User: The target is a carrier domain-containing protein from Streptomyces.

Target sequence: MNTPEPAPSDTELRSWLRARVAHYAQLDAAAIDTTATLTTYGLDSVYALILCGDIEDHLGLALEPTVAWDHPTIDALAGHLEETLAQTSPSGESR

Starting nanobody, numbered sequentially along the chain: QVQLQESGGGLVQAGGSLRLSCAASGTDISIYAAGWYRQAPGKERELVAGISRGGMALYADSVKGRFTISRDNAKNTVYLQMNSLKPEDTAVYYCAVASSLYELYRGGPDYWGQGTQVTVSS

Predicted complex (target, then binder):
């Protein structure tokens, strides 16, 4: 069976996103449902932009400012980011 | 030592424009998110605009469409273009830097400028 799955595991990316959303919402990461929209946790358009900026800084990507609205759940956003990372992946970062 | 130096404040008539500049020294500003805050008499300091390391910008609702934050990492400088100014924009404006947009939004900057007065007359 073919496995064209690219890049960083979705476990790592989803865990990071879950932790960021939990941090913004002041909840435990375990309380974050990756299928729920970000607005479920009281995270408005300001936090959507904050999240986009944090993702860019974390992954070294350039993102459209609308990306969290276009992909409004952690699952959808992670899927989009995985596709973007598959095209290019930063290497040698932080060290 | 890290320092942030604001300039460009002053007196302007309502409807006018000002551009604030924040020059950083003692650090490379590109490692920070940067922001502009303001504090009017009798009010709490509020984030007016923030910009991430990569250029993602956010704005307070009261200034959307009128103010634009930008950065020029080569000049180690952050700007706030303020158009269509209103008397309600009168405040001391502070430049600040933080590790992320989140820290700017929560009011947790690492370094602050001294502030520059903006006065908008009617």

All structures and binding outcomes here are computed predictions, not measurements.

Is Met56Arg expected to increase the binder's affinity for the target?

Expert: Yes, an increase is expected. In CDR2, methionine lies against target Leu49, Cys52, Gly53 and Pro65. Arginine keeps the last two, forms a salt bridge with target Glu56 and hydrogen-bonds to the backbone of target Leu63. Binder Arg53 and Gly54 also gain backbone hydrogen bonds to target Asp57. A long, positive side chain probably suits this acidic end of the helix. This mutant becomes the best design so far.

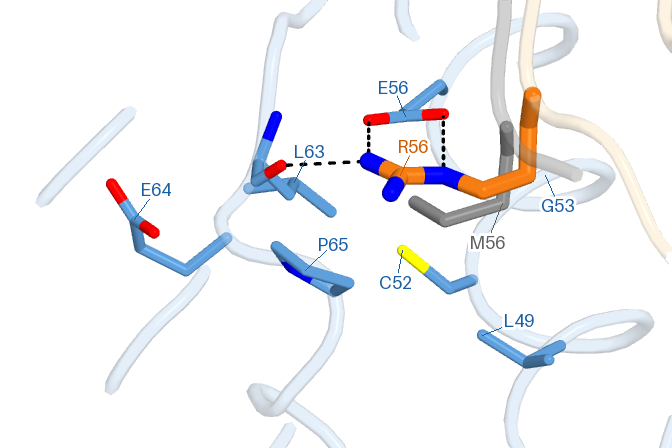
Met56Arg, with the old side chain gray, the new one orange and target residues blue, including Gly53, Glu56, Leu63 and Pro65. Dashes in these pictures mark polar contacts in a single prediction; a bond that most other predictions lack is treated as absent in the text.

User: If Ala33Pro goes in next, is the complex more or less stable?

Expert: About equally stable, by prediction. This CDR1 alanine has no steady contact, and proline only grazes target Asp57. Binder Leu101 gains contact with target Gly53, and binder Tyr102 a backbone hydrogen bond to target Asp54, without evident benefit. Alanine stays.

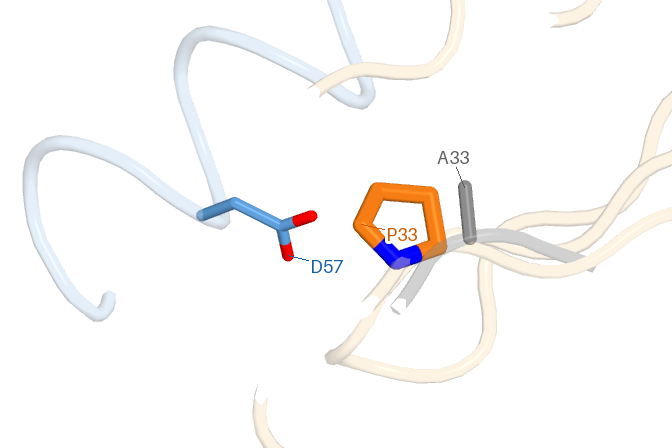
Ala33Pro with target Asp57.

User: True or false: Arg56Gly would cost the binder some binding.

Expert: True, a large loss is predicted. Glycine has no side chain to pair with target Glu56, reach the Leu63 backbone or cover Gly53 and Pro65, and the binder can no longer be placed with confidence. Arginine stays.

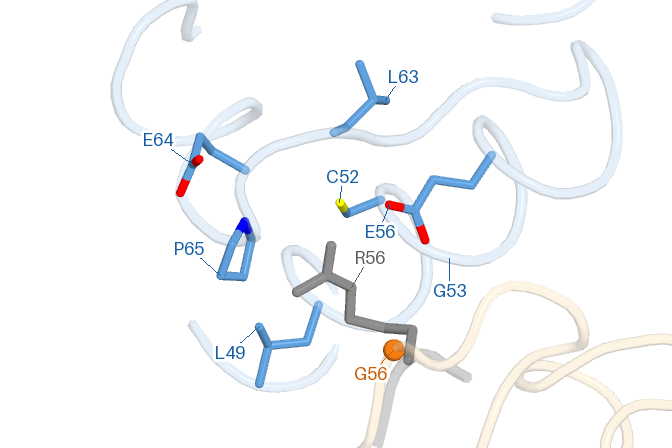
Arg56Gly with target Gly53, Glu56, Leu63 and Pro65.

User: Is Tyr105Glu expected to raise affinity?

Expert: No, a large decrease is expected. This CDR3 tyrosine rests on target Val46, Tyr47 and Ile50, whereas the mutant has no reliable binding position. A charged carboxylate is probably a poor replacement for a ring on this hydrophobic patch, and the substitution is dropped.

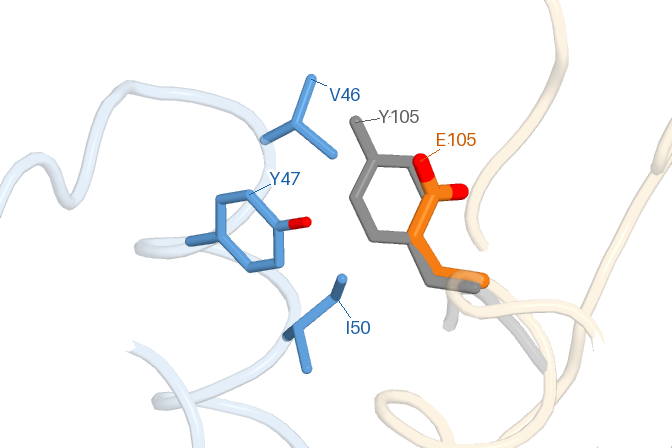
Tyr105Glu with target Val46, Tyr47 and Ile50.

User: Would Tyr105Val make the complex more or less stable?

Expert: Far less stable, as modelled. Valine keeps target Ile50 but loses Val46 and Tyr47, and a new contact between binder Arg56 and target Cys52 does not compensate. Being hydrophobic seems insufficient without the ring's reach, so tyrosine remains.

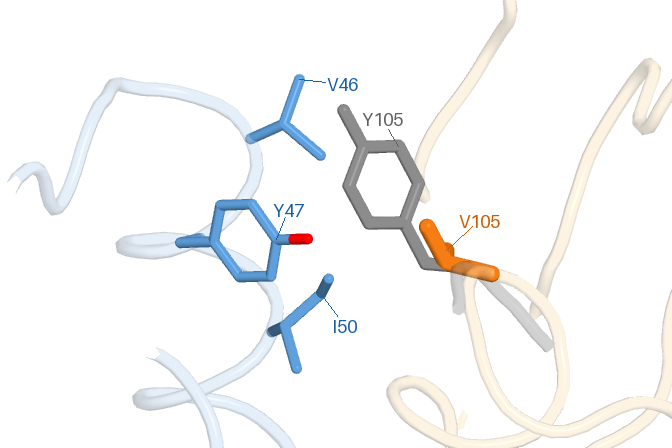
Tyr105Val with target Val46, Tyr47 and Ile50.

User: True or false: Gly54Arg would cost the binder some binding.

Expert: False; it is predicted to gain binding. This CDR2 glycine offers only a backbone hydrogen bond to target Asp57. Arginine preserves that bond, lies along target Asp57 and Gly60, and hydrogen-bonds to the Gly60 backbone. Its length appears to extend the interface to the loop beyond the helix. The best design so far now carries Gly54Arg/Met56Arg.

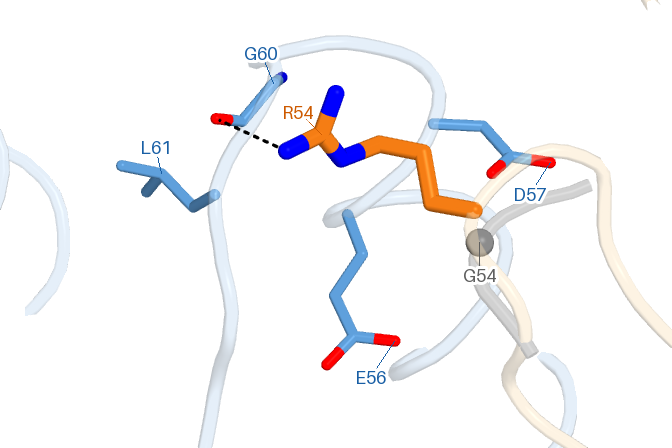
Gly54Arg with target Glu56, Asp57, Gly60 and Leu61.

User: Is Leu58Ala expected to increase affinity?

Expert: No, a large drop is expected. This CDR2 leucine sits against target Ile50, while alanine meets target Leu49 instead. Hydrogen bonds from binder Arg54 to target Gly60 and from binder Arg106 to target Tyr47 disappear, although binder Ser52, Arg56 and Tyr102 pick up contacts. Leucine's bulk may help seat the whole binder, and it is kept.

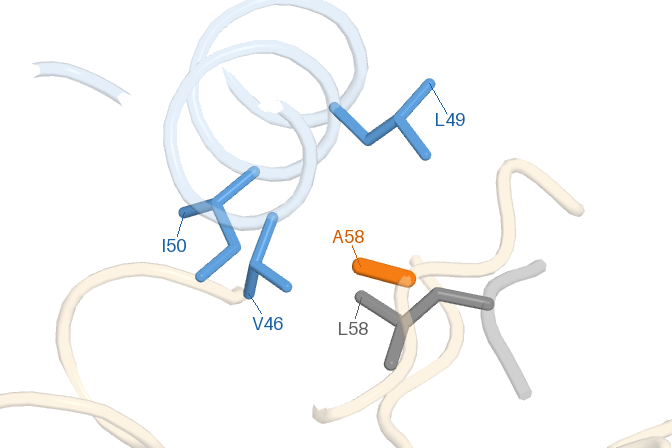
Leu58Ala with target Val46, Leu49 and Ile50.

User: With Asp28Ser, is the complex more or less stable?

Expert: Its predicted stability is about the same. Neither residue at this CDR1 position makes lasting contact with the target, which probably explains why removing the charge matters little. The best design so far is unchanged.

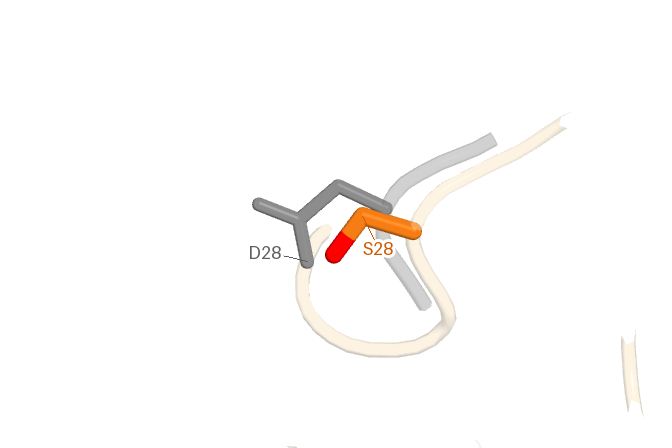
Asp28Ser, with no target residue near enough to be drawn.

User: True or false: Arg54His would weaken binding.

Expert: True, predicted binding falls sharply. Histidine keeps the packing and backbone hydrogen bond with target Asp57 and even adds a hydrogen bond to it. However, it misses target Gly60, and binder Arg56 comes off target Pro65. The extra bond apparently cannot replace arginine's reach and charge, so arginine stays.

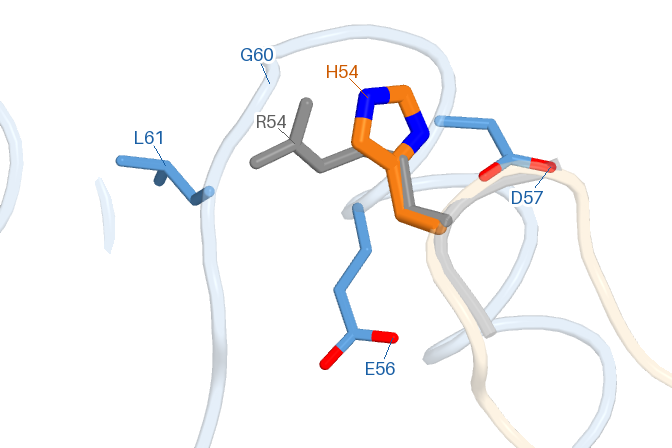
Arg54His with target Glu56, Asp57, Gly60 and Leu61.

User: Is Ala33Pro expected to increase affinity now that the binder has Arg54?

Expert: No, little change is expected. Proline again brushes target Asp57, where alanine has no steady contact. The added contacts of binder Leu101 and Tyr102 recur, and binder Arg54 now meets target Glu56. More contacts need not mean a better design, and the substitution is left out.

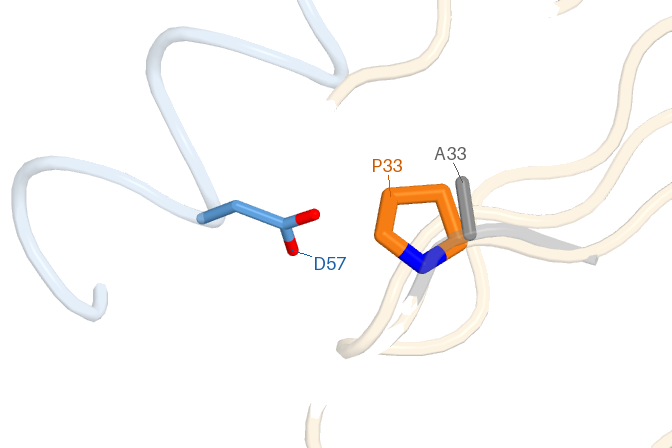
Ala33Pro with target Asp57.

User: If Ser52Lys goes into the binder, is the complex more or less stable?

Expert: Much less stable, by prediction. This CDR2 serine lightly touches target Gly53 and Asp57, and with lysine no confident arrangement emerges. Despite the acidic surface nearby, there may be too little room for a long side chain. Serine is retained.

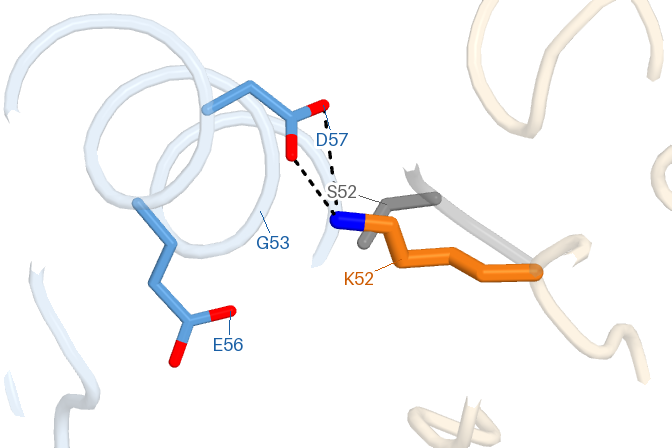
Ser52Lys with target Gly53, Glu56 and Asp57.

User: True or false: Arg54Asn would cost some binding.

Expert: True, a loss is predicted, though smaller than with histidine. Asparagine keeps the backbone hydrogen bond to target Asp57 and bonds to the backbone of target Glu56, but gives up the packing on Asp57 and all contact with Gly60. Like glycine and histidine, it seems too short to reach the target's loop. Arginine remains.

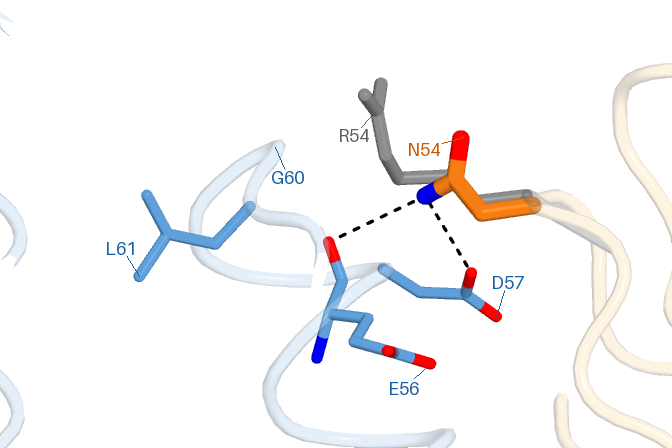
Arg54Asn with target Glu56, Asp57, Gly60 and Leu61.

User: Is Tyr105Val expected to raise the affinity of the best design so far, which now includes Arg54?

Expert: No, a large decrease is again expected. Of target Val46, Tyr47 and Ile50, valine holds only Ile50. The improved CDR2 does not appear to make the tyrosine dispensable, and this mutant is set aside.

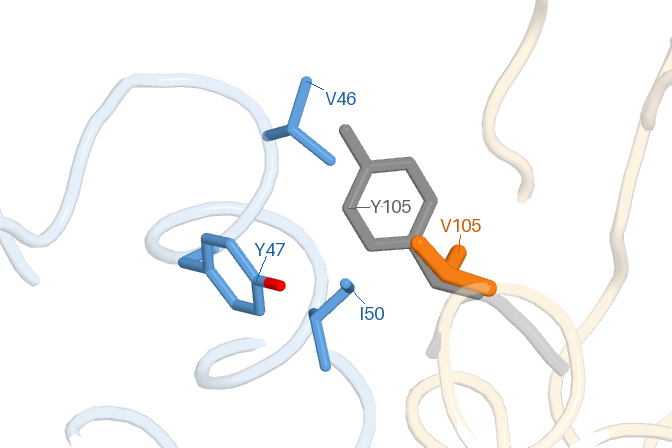
Tyr105Val with target Val46, Tyr47 and Ile50.

User: Would Glu103Asn leave the complex more or less stable?

Expert: Less stable, as modelled. This CDR3 glutamate only skims target His23, and asparagine has no steady contact. So faint a contact does not explain the loss well. Glutamate stays.

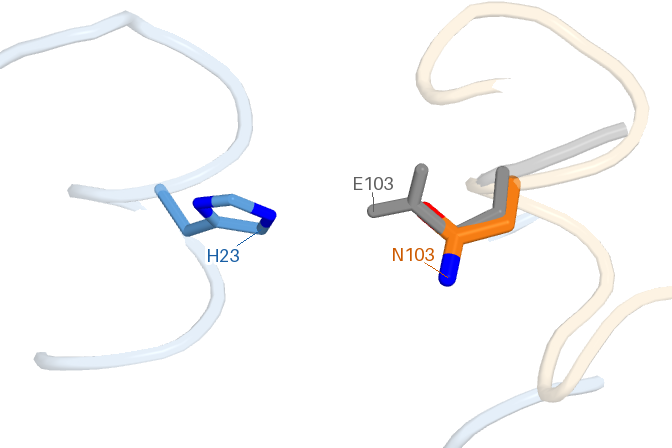
Glu103Asn with target His23.

User: True or false: Leu101Ile would cost the binder some binding.

Expert: True, predicted binding weakens. Both side chains at this CDR3 position touch target Ile50, but leucine's backbone hydrogen bond to target Asp54 is missing in the mutant, and a new contact from binder Tyr102 to target Ile50 does not offset it. Isoleucine branches closer to the backbone and may shift the loop. Leucine is kept.

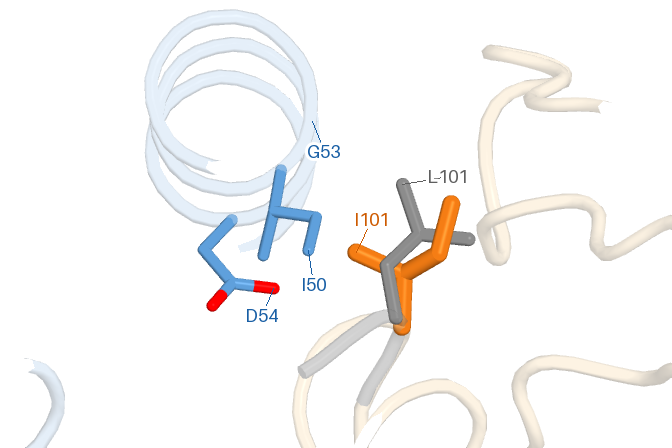
Leu101Ile with target Ile50, Gly53 and Asp54.

User: Is Tyr102Lys expected to increase affinity?

Expert: No, a steep decrease is expected. This CDR3 tyrosine nestles against target His23, Tyr24 and Tyr47, while the lysine mutant cannot be confidently positioned. A flexible, charged chain probably cannot stand in for a flat ring among these aromatic residues. Tyrosine remains.

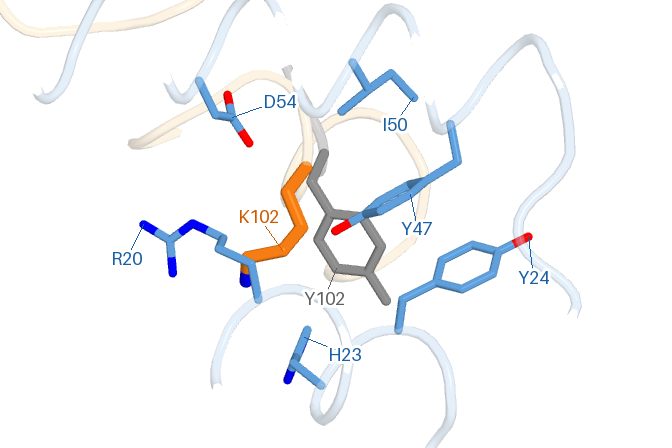
Tyr102Lys with target His23, Tyr24, Tyr47 and Ile50.

User: With Tyr105Ile, is the complex more or less stable?

Expert: It is predicted to be far less stable. Like valine, isoleucine retains target Ile50 and loses Val46 and Tyr47. Binder Arg56 gains contact with target Cys52, and binder Tyr102 with target Ile50, but the ring's broad coverage seems to matter more. The substitution is not kept.

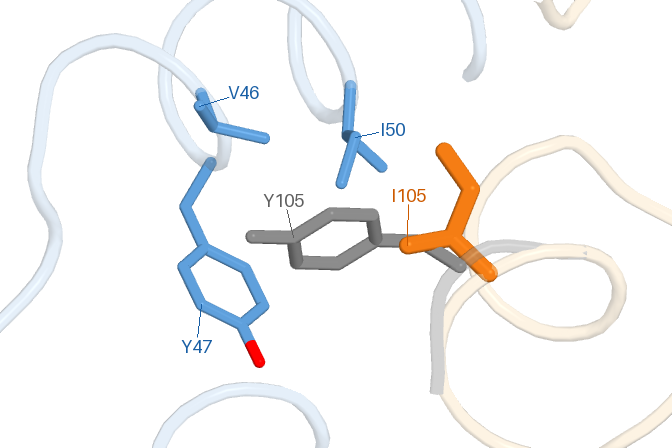
Tyr105Ile with target Val46, Tyr47 and Ile50.

User: Which design is best overall?

Expert: The Gly54Arg/Met56Arg mutant. It is predicted to bind far better than the starting nanobody, with moderate confidence in the modelled interface.

Final sequence: QVQLQESGGGLVQAGGSLRLSCAASGTDISIYAAGWYRQAPGKERELVAGISRRGRALYADSVKGRFTISRDNAKNTVYLQMNSLKPEDTAVYYCAVASSLYELYRGGPDYWGQGTQVTVSS

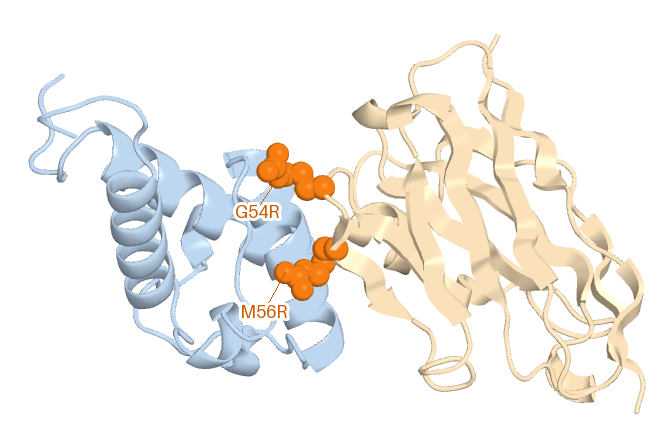
The final complex, with the target pale blue, the binder pale orange and the Gly54Arg/Met56Arg side chains as orange spheres.

User: What does this target want from a binder?

Expert: At the acidic end of the target's helix, the predictions favor long, positive side chains from CDR2. Binder Arg53 pairs with target Asp57, and binder Arg56 with target Glu56. Binder Arg54 and Arg56 also reach the backbone of the target's adjoining loop, at Gly60 and Leu63 respectively.

On the neighboring hydrophobic surface, they favor leucines at binder positions 58 and 101 against target Ile50, together with aromatic rings: binder Tyr102 against target His23, Tyr24 and Tyr47, and binder Tyr105 across target Val46, Tyr47 and Ile50. Binder Arg106 adds a hydrogen bond to target Tyr47.

In the binder, the predictions argue against shortening Arg54, Arg56 or Leu58, putting a charge in place of Tyr102 or Tyr105, and using side chains that branch near the backbone at 101 or 105. They also favor keeping Glu103 and the small Ser52, since added positive charge seems to help only where it has room and a partner within reach.